# Fitting a helical minibinder to a phage tail assembly protein

The starting design is a 71-residue minibinder with three helices, two of which rest against a phage tail assembly protein from Ascidiaceihabitans. The structures here are computed, so read every effect on binding as a prediction rather than a measurement.

Target (possibly one domain of the protein): MSTFTVTKNPEFTTDVEVMQPTGNGHDKKILRTRFRVVPNSEANEFDLSTFEGTQAYLDHIVITFENLVDENKDPMICDANLRSDLMDLPYIQNALVSAYTSALVGAKRGN

Starting binder: SDEERYETLARLAVQFLRLQARQIKEAPENKLTDARILLEVAEKSPIKDEAMKEVLKEIEDLVAELEAEAQ

A model of the two together, with the target as the first chain:
């Protein structure tokens, strides 16, 4: 017997390439991010013509970050405050949107 | 549909790039470094519609303006 599992908002984890600013350019870092796949009908509920709506959409698609360490290099949990602090950084926002769009557009292309 | 998903992702990508470009223009420092990073992100985008071409041009112009100011 075969079944089909219905998942409203499937999740995926990917390594997000972050371009962290330095004095003379940027360093490439990996931020392992867990994303929520949002169906078109749900995505259309966000007003992507406004700053607030766009930020709400980004907050909705990003579940958590999975490779964080503290200053002592010990693993740390991405709680809500830390997630919010990281997502307030422009270079993190850019990397997250880029990785999300690439993952979902790339899946259409195959592989 | 796949076309609707692409259009939604395109709107997201374009809006975020425009937002970031505006924030860079208003930033107190690091404008050129941040604009160059944003340009690299925009150039790598898989979105190829006219709105993306427009925002890419806006970012290219921002970088050029900031480079001229740095000389």
């Amino acid at each position: 017997m075969s079944t089909f599992t219905v998942t409203k908002n499937p999740e995926f984890t990917t390594d997000v390439e972050v371009m962290q600013p330095t004095g003379n350019g940027h360093d490439k870092k990996i931020l392992r991010t867990r994303f929520r796949v949002v169906p078109n009908s749900e995505a259309n509920e966000f007003d992507l013509s406004t700053f607030e709506g766009t930020q709400a959409y980004l907050d909705h698609i990003v579940i958590t970050f999975e490779n964080l360490v503290d200053e002592n290099k010990d693993p740390m949990i991405c709680d809500a405050n830390l997630r919010s602090d990281l997502m307030d950084l422009p270079y993190i926002q850019n990397a997250l949107v880029s990785a999300y769009t690439s993952a979902l557009v790339g899946a259409k292309r195959g592989n | 549909s796949d076309e609707e998903r692409y259009e939604t992702l395109a709107r997201l990508a374009v809006q975020f790039l425009r937002l970031q470009a505006r924030q860079i223009k208003e930033a107190p420092e690091n404008k050129l470094t941040d604009a160059r990073i944003l340009l690299e992100v925009a150039e790598k985008s898989p979105i190829k519609d006219e709105a993306m071409k427009e925002v890419l041009k806006e970012i290219e112009d921002l970088v050029a303006e900031l480079e001229a100011e740095a000389q």

Helix 1 supplies most of the interface. Its Leu9, Leu12 and Phe16 meet a largely hydrophobic target surface that includes Tyr57, Val97 and Leu104, while its Leu19 reaches target Phe51. On helix 2, Ile37 lies against target Met19, Pro21 and His26, and Lys44 forms a salt bridge with target Glu17.

Each round mutates the reference, the best binder so far, beginning with this one.

## Where helices 1 and 2 meet the target

Round 1. Binder Arg11 rests on target Leu48, and binder Asp34 grazes target Pro21. Does Arg11Ala/Asp34Ser enhance binding?

Result: No, it reduces predicted binding. The complex cannot be modeled reliably. Alanine may be too short to cover Leu48, but either mutation could be responsible.

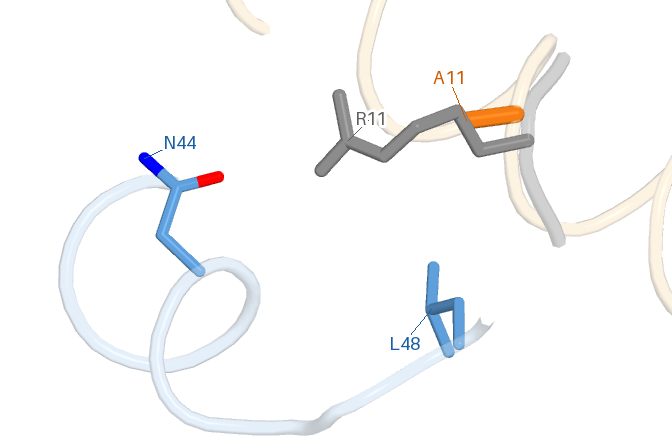
Arg11Ala near target Asn44 and Leu48, with the old side chain gray, the new one orange and target residues blue. Only one of the repeated predictions is pictured each time, with dashes for its possible hydrogen bonds; the description keeps to bonds found in a majority of the models.

Round 2. Binder Val14 makes no consistent contact, and Asp34 only brushes target Pro21. Is binding tighter, looser or the same with Val14Ile/Asp34Asn?

Result: About the same, as modeled. Both new residues behave like the old ones, and binder Leu9 picks up target Val105. The negative charge at position 34 appears dispensable.

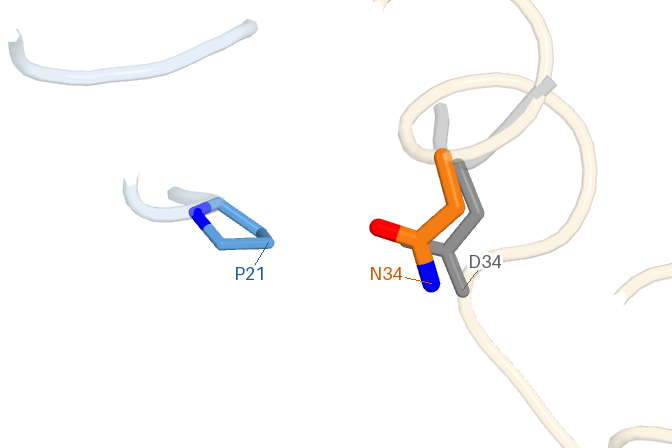
Asp34Asn beside target Pro21.

Round 3. Binder Thr33 touches target Gly25, while binder Lys44 pairs with target Glu17 near the like-charged Lys28. Is Thr33Lys/Lys44Arg an upgrade?

Result: No, it's a predicted downgrade. No dependable bound structure emerges, so contacts cannot tell us which bulkier side chain is the problem.

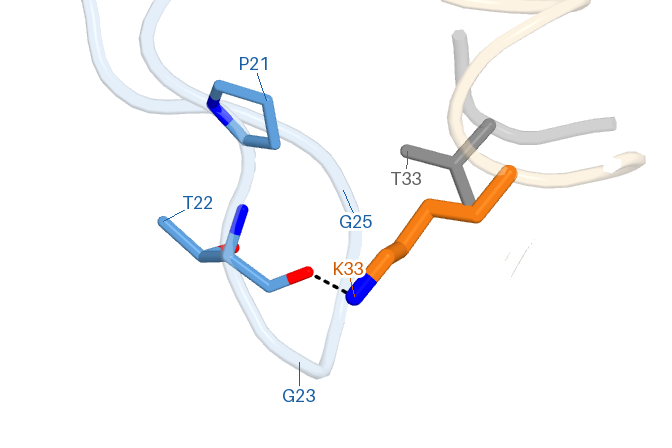
Thr33Lys near target Pro21, Thr22, Gly23 and Gly25.

Round 4. Binder Thr8 lightly contacts target Ala43, Asn44, Leu48 and Tyr57, and binder Asp34 skims target Pro21. Is binding gained or reduced with Thr8Ser/Asp34Ser?

Result: Predicted binding is reduced. The binder's placement is again uncertain. Both variants containing Asp34Ser fare worse, but that mutation is never tested alone.

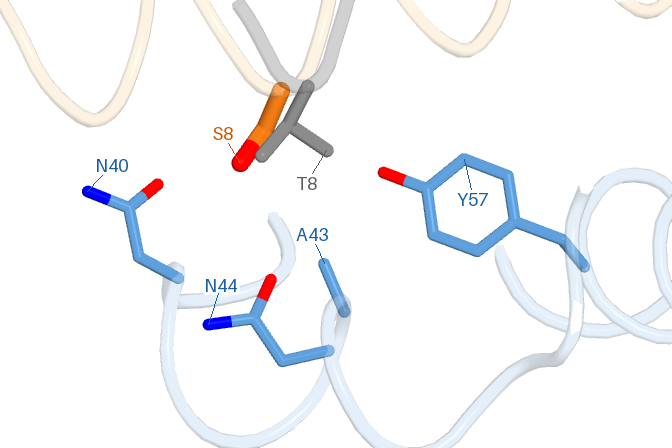
Thr8Ser among target Asn40, Ala43, Asn44 and Tyr57.

Round 5. Binder Thr33 sits against Gly25 in a target loop, while Asp49, in a binder loop, has no lasting contact. Does Thr33Val/Asp49Thr outperform the reference?

Result: Yes, it is predicted to bind far better and becomes the reference. Val33 meets target Asn24, and Thr49 stays out of the interface. Helix 1 also changes its contacts: Thr8 gains target Ala43, Phe16 gains target Leu48, and Gln15 hydrogen-bonds to that leucine's backbone. Meanwhile, binder Leu9 leaves target Tyr100 and Thr101.

Valine replaces threonine's hydroxyl with a methyl, which may suit close packing against the loop, although the two mutations' effects cannot be separated.

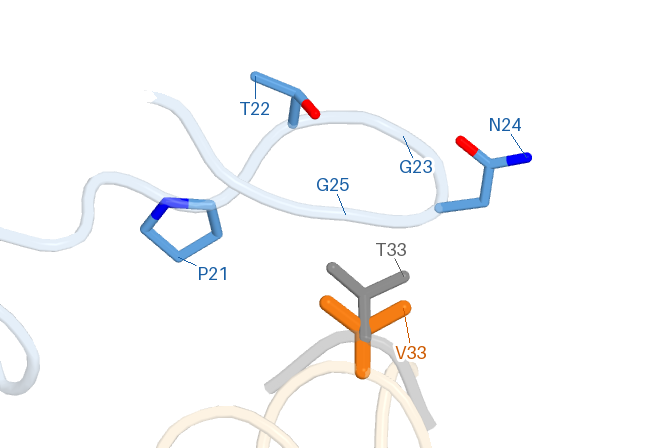
Thr33Val beside target Pro21 through Gly25.

## Around the binding face

Round 6. Binder Ala51, on helix 3, has no regular partner on the target. Does Ala51Lys enhance binding?

Result: No, predicted binding falls sharply. Lysine finds no partner either, yet binder Thr8 loses target Ala43 and Asn44, and binder Phe16 loses target Leu48. The effect is presumably indirect, perhaps because a long charged side chain disturbs the helical bundle.

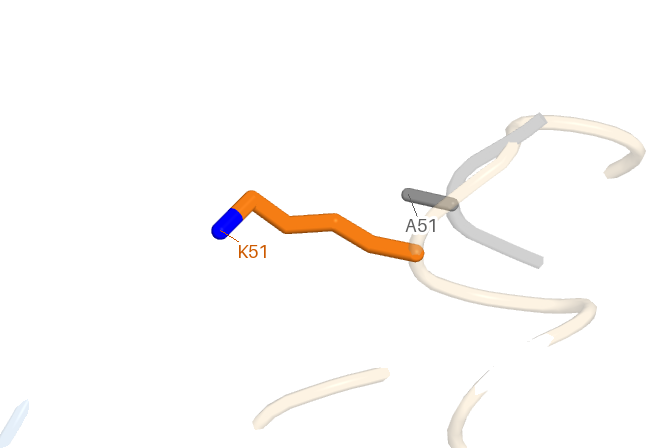
Ala51Lys, with no target residue close enough to show.

Round 7. Ala70 lies near the binder's C-terminus, outside the interface. What is the verdict on Ala70Leu: tighter, looser or the same?

Result: Looser, by prediction. Leu70 also stays clear of the target. Helix 1 recovers some starting contacts, but its Thr8 and Arg11 lose hydrogen bonds to target Asn44. Nothing local explains the shift.

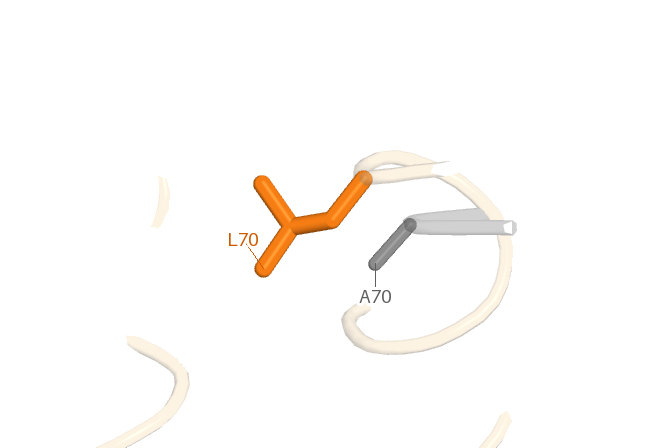
Ala70Leu, with no target residue nearby.

Round 8. Binder Glu26, on helix 1, does not steadily engage the target. Is Glu26Gln an upgrade?

Result: No, it's a large predicted downgrade. Gln26 adds no contact, and the same hydrogen bonds to target Asn44 disappear. Glutamate's charge may help stabilize the binder, though the contacts do not establish this.

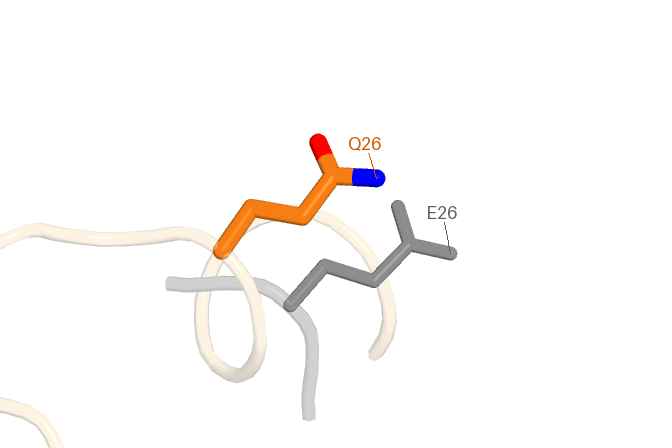
Glu26Gln, with no target residue in range.

## Along the target's strands and the Phe51 patch

Round 9. Binder Asp2 contacts target Lys108, while binder Glu40 lies on target Met19 and forms a salt bridge with Lys28. Is binding gained or reduced with Asp2Glu/Glu40Met?

Result: Reduced, in the model. Glu2 still touches Lys108, and Met40 meets target Met19 and His26. The added packing may not repay the loss of the salt bridge and of Asp2's backbone hydrogen bond to Lys108.

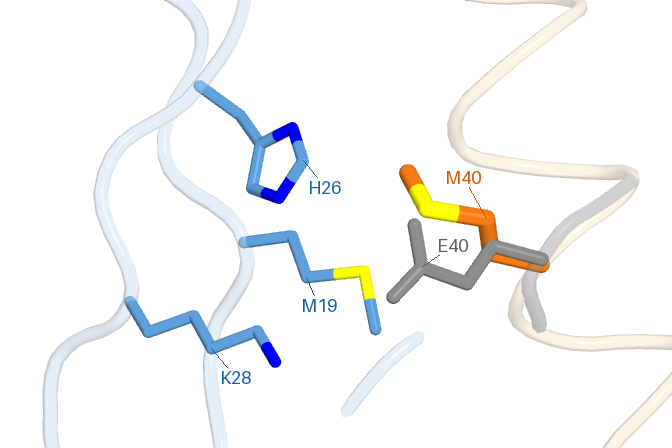
Glu40Met near target Met19, His26 and Lys28.

Round 10. In the reference, binder Leu19 leans on target loop residues Ser49 and Thr50. Does Leu19Arg outperform it?

Result: Yes, by a wide predicted margin, and it becomes the reference. Arg19 keeps both contacts and adds target Phe51. Elsewhere, binder Arg11 hydrogen-bonds to the backbone of target Phe46, binder Gln20 bonds to target Asn94, and binder Val33 gains target Pro21.

Arginine plausibly suits this mixed patch because it is long enough to span the polar loop and the aromatic ring, and its flat, charged tip is compatible with both.

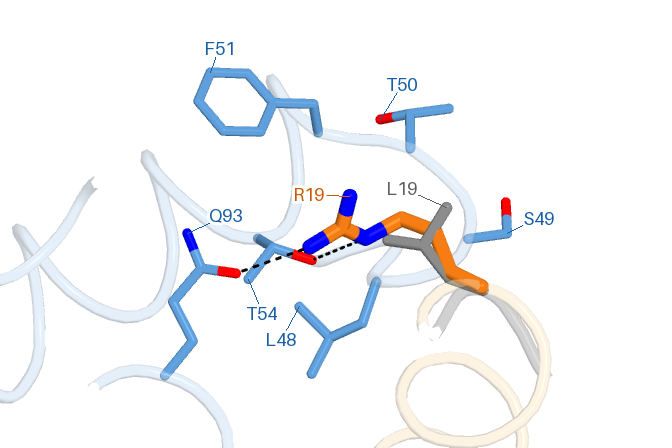
Leu19Arg near target Ser49, Thr50 and Phe51.

Round 11. Binder Arg19 spans target Ser49 to Phe51, and its neighbor Gln20 hydrogen-bonds to target Asn94. Does Arg19Leu/Gln20Arg enhance binding?

Result: No, it greatly reduces predicted binding. Leu19 retains only Phe51, and Arg20 touches target Pro90 and Asn94 without the hydrogen bond. Net charge is unchanged, so arginine's placement seems to matter. Undoing round 10 could by itself account for the drop.

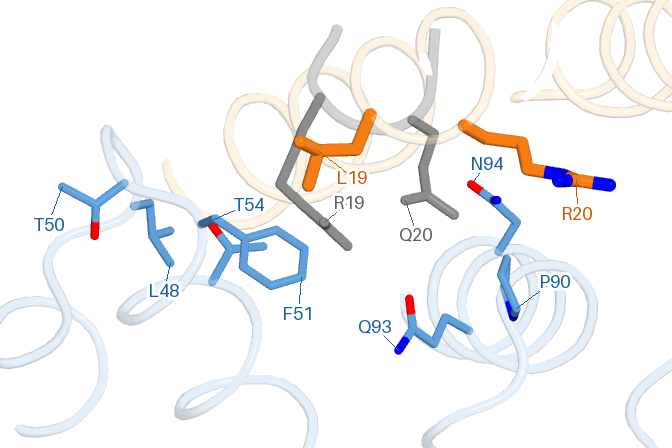
Arg19Leu/Gln20Arg near target Thr50, Phe51, Pro90 and Asn94.

Round 12. Binder Gln20 bonds to target Asn94, and binder Ile37 nestles against target Met19, Pro21 and His26. Is Gln20Met/Ile37Leu tighter, looser or the same?

Result: Much looser, as computed. Met20 touches target Pro90 but cannot replace the amide's hydrogen bond. Leu37 and Val33 both lose Pro21, and binder Glu40 loses its salt bridge. Leucine's different branching may unseat helix 2, though Met20 could contribute as much.

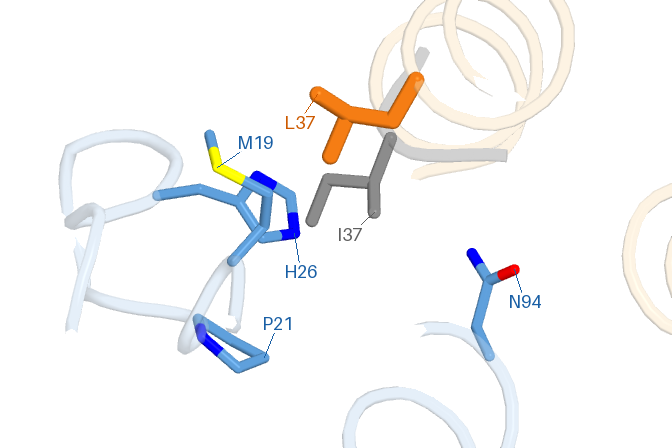
Ile37Leu against target Met19, Pro21 and His26.

Round 13. Binder Arg19 runs along target Ser49, Thr50 and Phe51. Is Arg19Tyr an upgrade?

Result: No, it's a steep downgrade in predicted binding. Tyrosine keeps only Phe51, and binder Thr8 separates from target Ala43 and Asn44. A rigid ring apparently cannot follow the loop as arginine does.

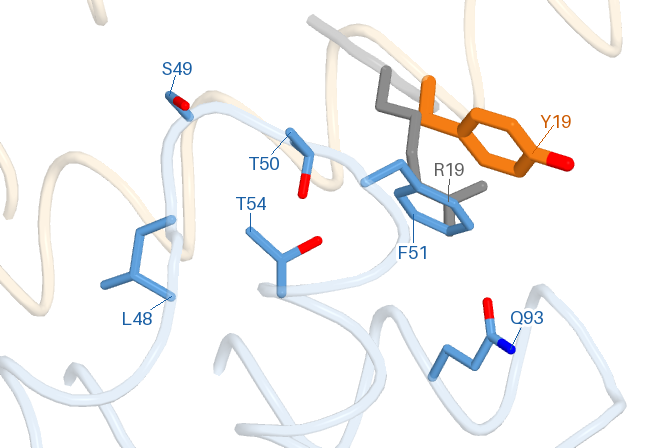
Arg19Tyr near target Ser49, Thr50 and Phe51.

## The hydrophobic center and its surroundings

Round 14. Binder Arg5 grazes target Asn40 and Leu104, while binder Phe16 sits among target Leu48, Thr54, Gln93, Asn94 and Val97. Is binding gained or reduced with Arg5Met/Phe16Ile?

Result: Predicted binding is greatly reduced. Met5 settles against Leu104, but Ile16 only skims target Thr54, Gln55 and Val97. An underfilled site at position 16 is the likelier cause, although neither mutation is isolated.

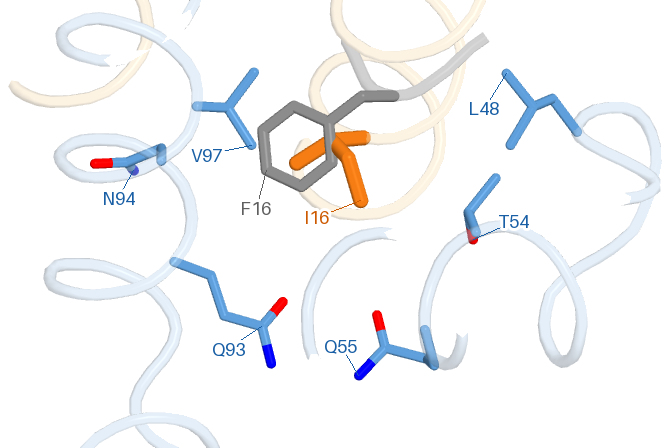
Phe16Ile among target Leu48, Thr54, Gln93 and Val97.

Round 15. Binder Ala68, on helix 3, makes no sustained contact. Does Ala68Lys outperform the reference?

Result: No, predicted performance is on par, and the reference stays. Lys68 leaves the interface unchanged and is probably exposed to solvent.

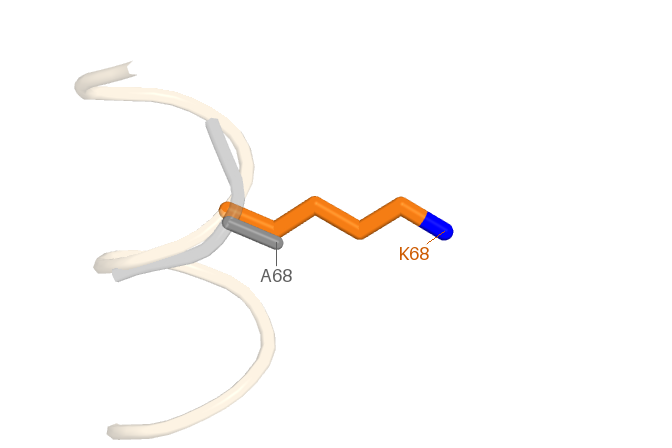
Ala68Lys, with no target residue close by.

Round 16. Binder Arg19 still covers target Ser49, Thr50 and Phe51. Does Arg19His enhance binding?

Result: No, binding is expected to be far weaker. Histidine holds only Phe51, and binder Thr8 again loses target Ala43 and Asn44. Shorter and mostly neutral, histidine probably lacks the reach or charge this patch favors.

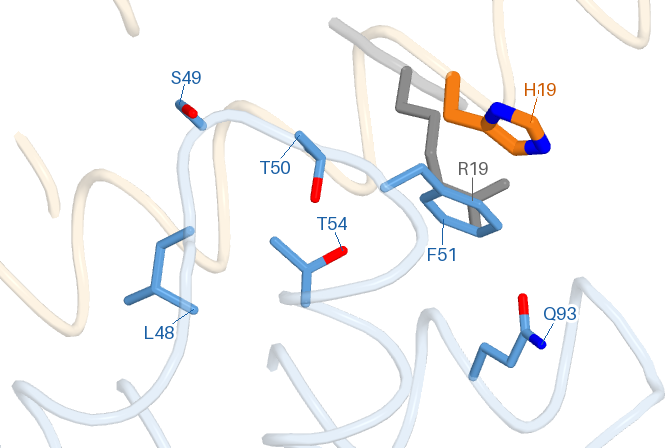
Arg19His near target Ser49, Thr50 and Phe51.

Round 17. Binder Asp2 now just brushes target Arg109, while binder Glu40 engages target Met19 and Lys28. What is the verdict on Asp2Lys/Glu40Tyr: tighter, looser or the same?

Result: About the same by prediction, so neither mutation is kept. Lys2 touches target Lys108. Tyr40 lies against target Met19 and Glu17 and hydrogen-bonds to the latter, which may offset the lost salt bridge.

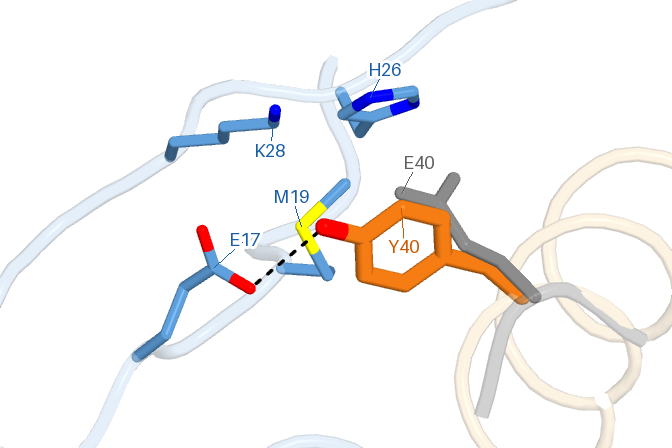
Glu40Tyr near target Glu17, Met19, His26 and Lys28.

Round 18. Binder Leu9 rests against target Leu104. Is Leu9Met an upgrade?

Result: No, it's a predicted sideways move and is not carried forward. Met9 keeps Leu104 and adds target Val105. Either hydrophobic side chain seems adequate, and an extra contact need not bring a benefit.

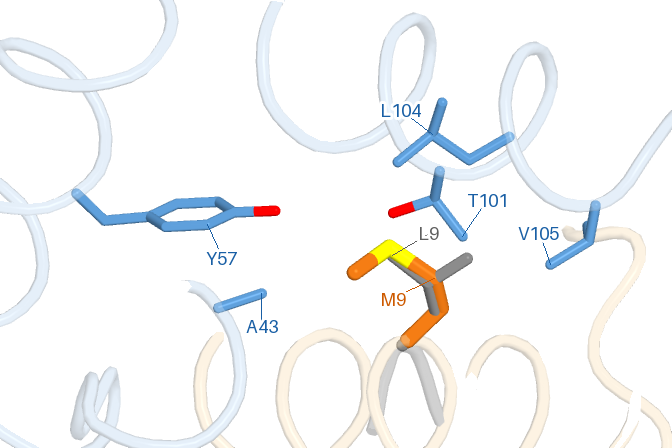
Leu9Met near target Thr101, Leu104 and Val105.

Round 19. Binder Phe16 occupies the site around target Leu48, Thr54 and Val97, and binder Arg19 covers target Ser49 to Phe51. Is binding gained or reduced with Phe16Trp/Arg19His?

Result: Strongly reduced, as modeled. Trp16 reaches target Phe51, Gln55 and Leu58 but gives up Leu48 and Asn94, while His19 keeps only Phe51. Since Arg19His alone fares far worse, tryptophan's own effect remains unknown.

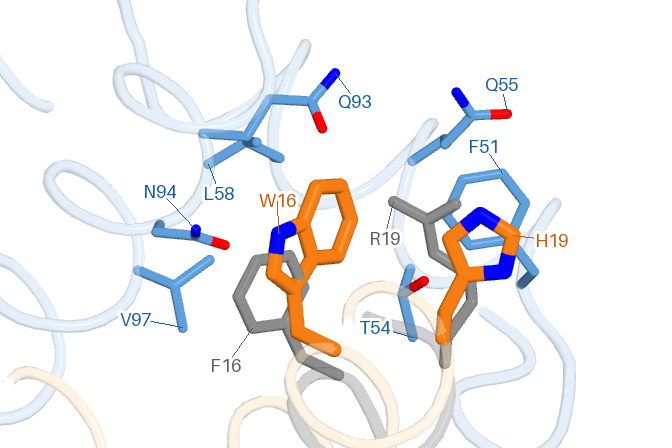
Phe16Trp/Arg19His near target Phe51, Thr54, Leu58 and Val97.

## What the target wants from a binder

The best design is Leu19Arg/Thr33Val/Asp49Thr, from round 10. Its interface is modeled with confidence, and it is predicted to bind far better than the start.

Final binder: SDEERYETLARLAVQFLRRQARQIKEAPENKLVDARILLEVAEKSPIKTEAMKEVLKEIEDLVAELEAEAQ

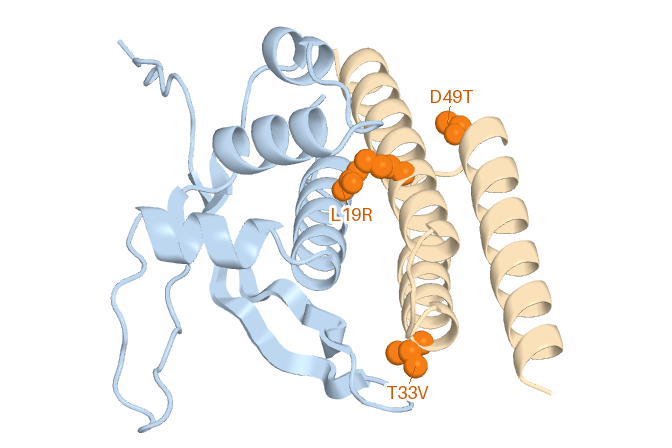
The final complex, with the target pale blue, the binder pale orange and the side chains changed from the start as orange spheres.

The predictions most clearly favor arginine at binder position 19, spanning target Ser49 to Phe51. Leucine, tyrosine and histidine all do far worse there. On the less direct evidence of paired mutations, they also favor phenylalanine at 16, hydrogen-bonding glutamine at 20, and the beta-branched hydrophobic Val33 and Ile37 around target Pro21. Thr49 accompanies Val33, but its contribution is unknown.

Binder position 9 accepts leucine or methionine, and position 40 seems to prefer a side chain that combines packing with a polar bond. Binder Thr8 and Arg11 appear to anchor helix 1 at target Asn44, since many weaker variants lose hydrogen bonds there.

The predictions argue against shrinking these interface side chains, and against assuming that positions outside the interface are free to change. Lysine is tolerated at 68, but Glu26, Ala51 and Ala70 each fare better than the replacement tried.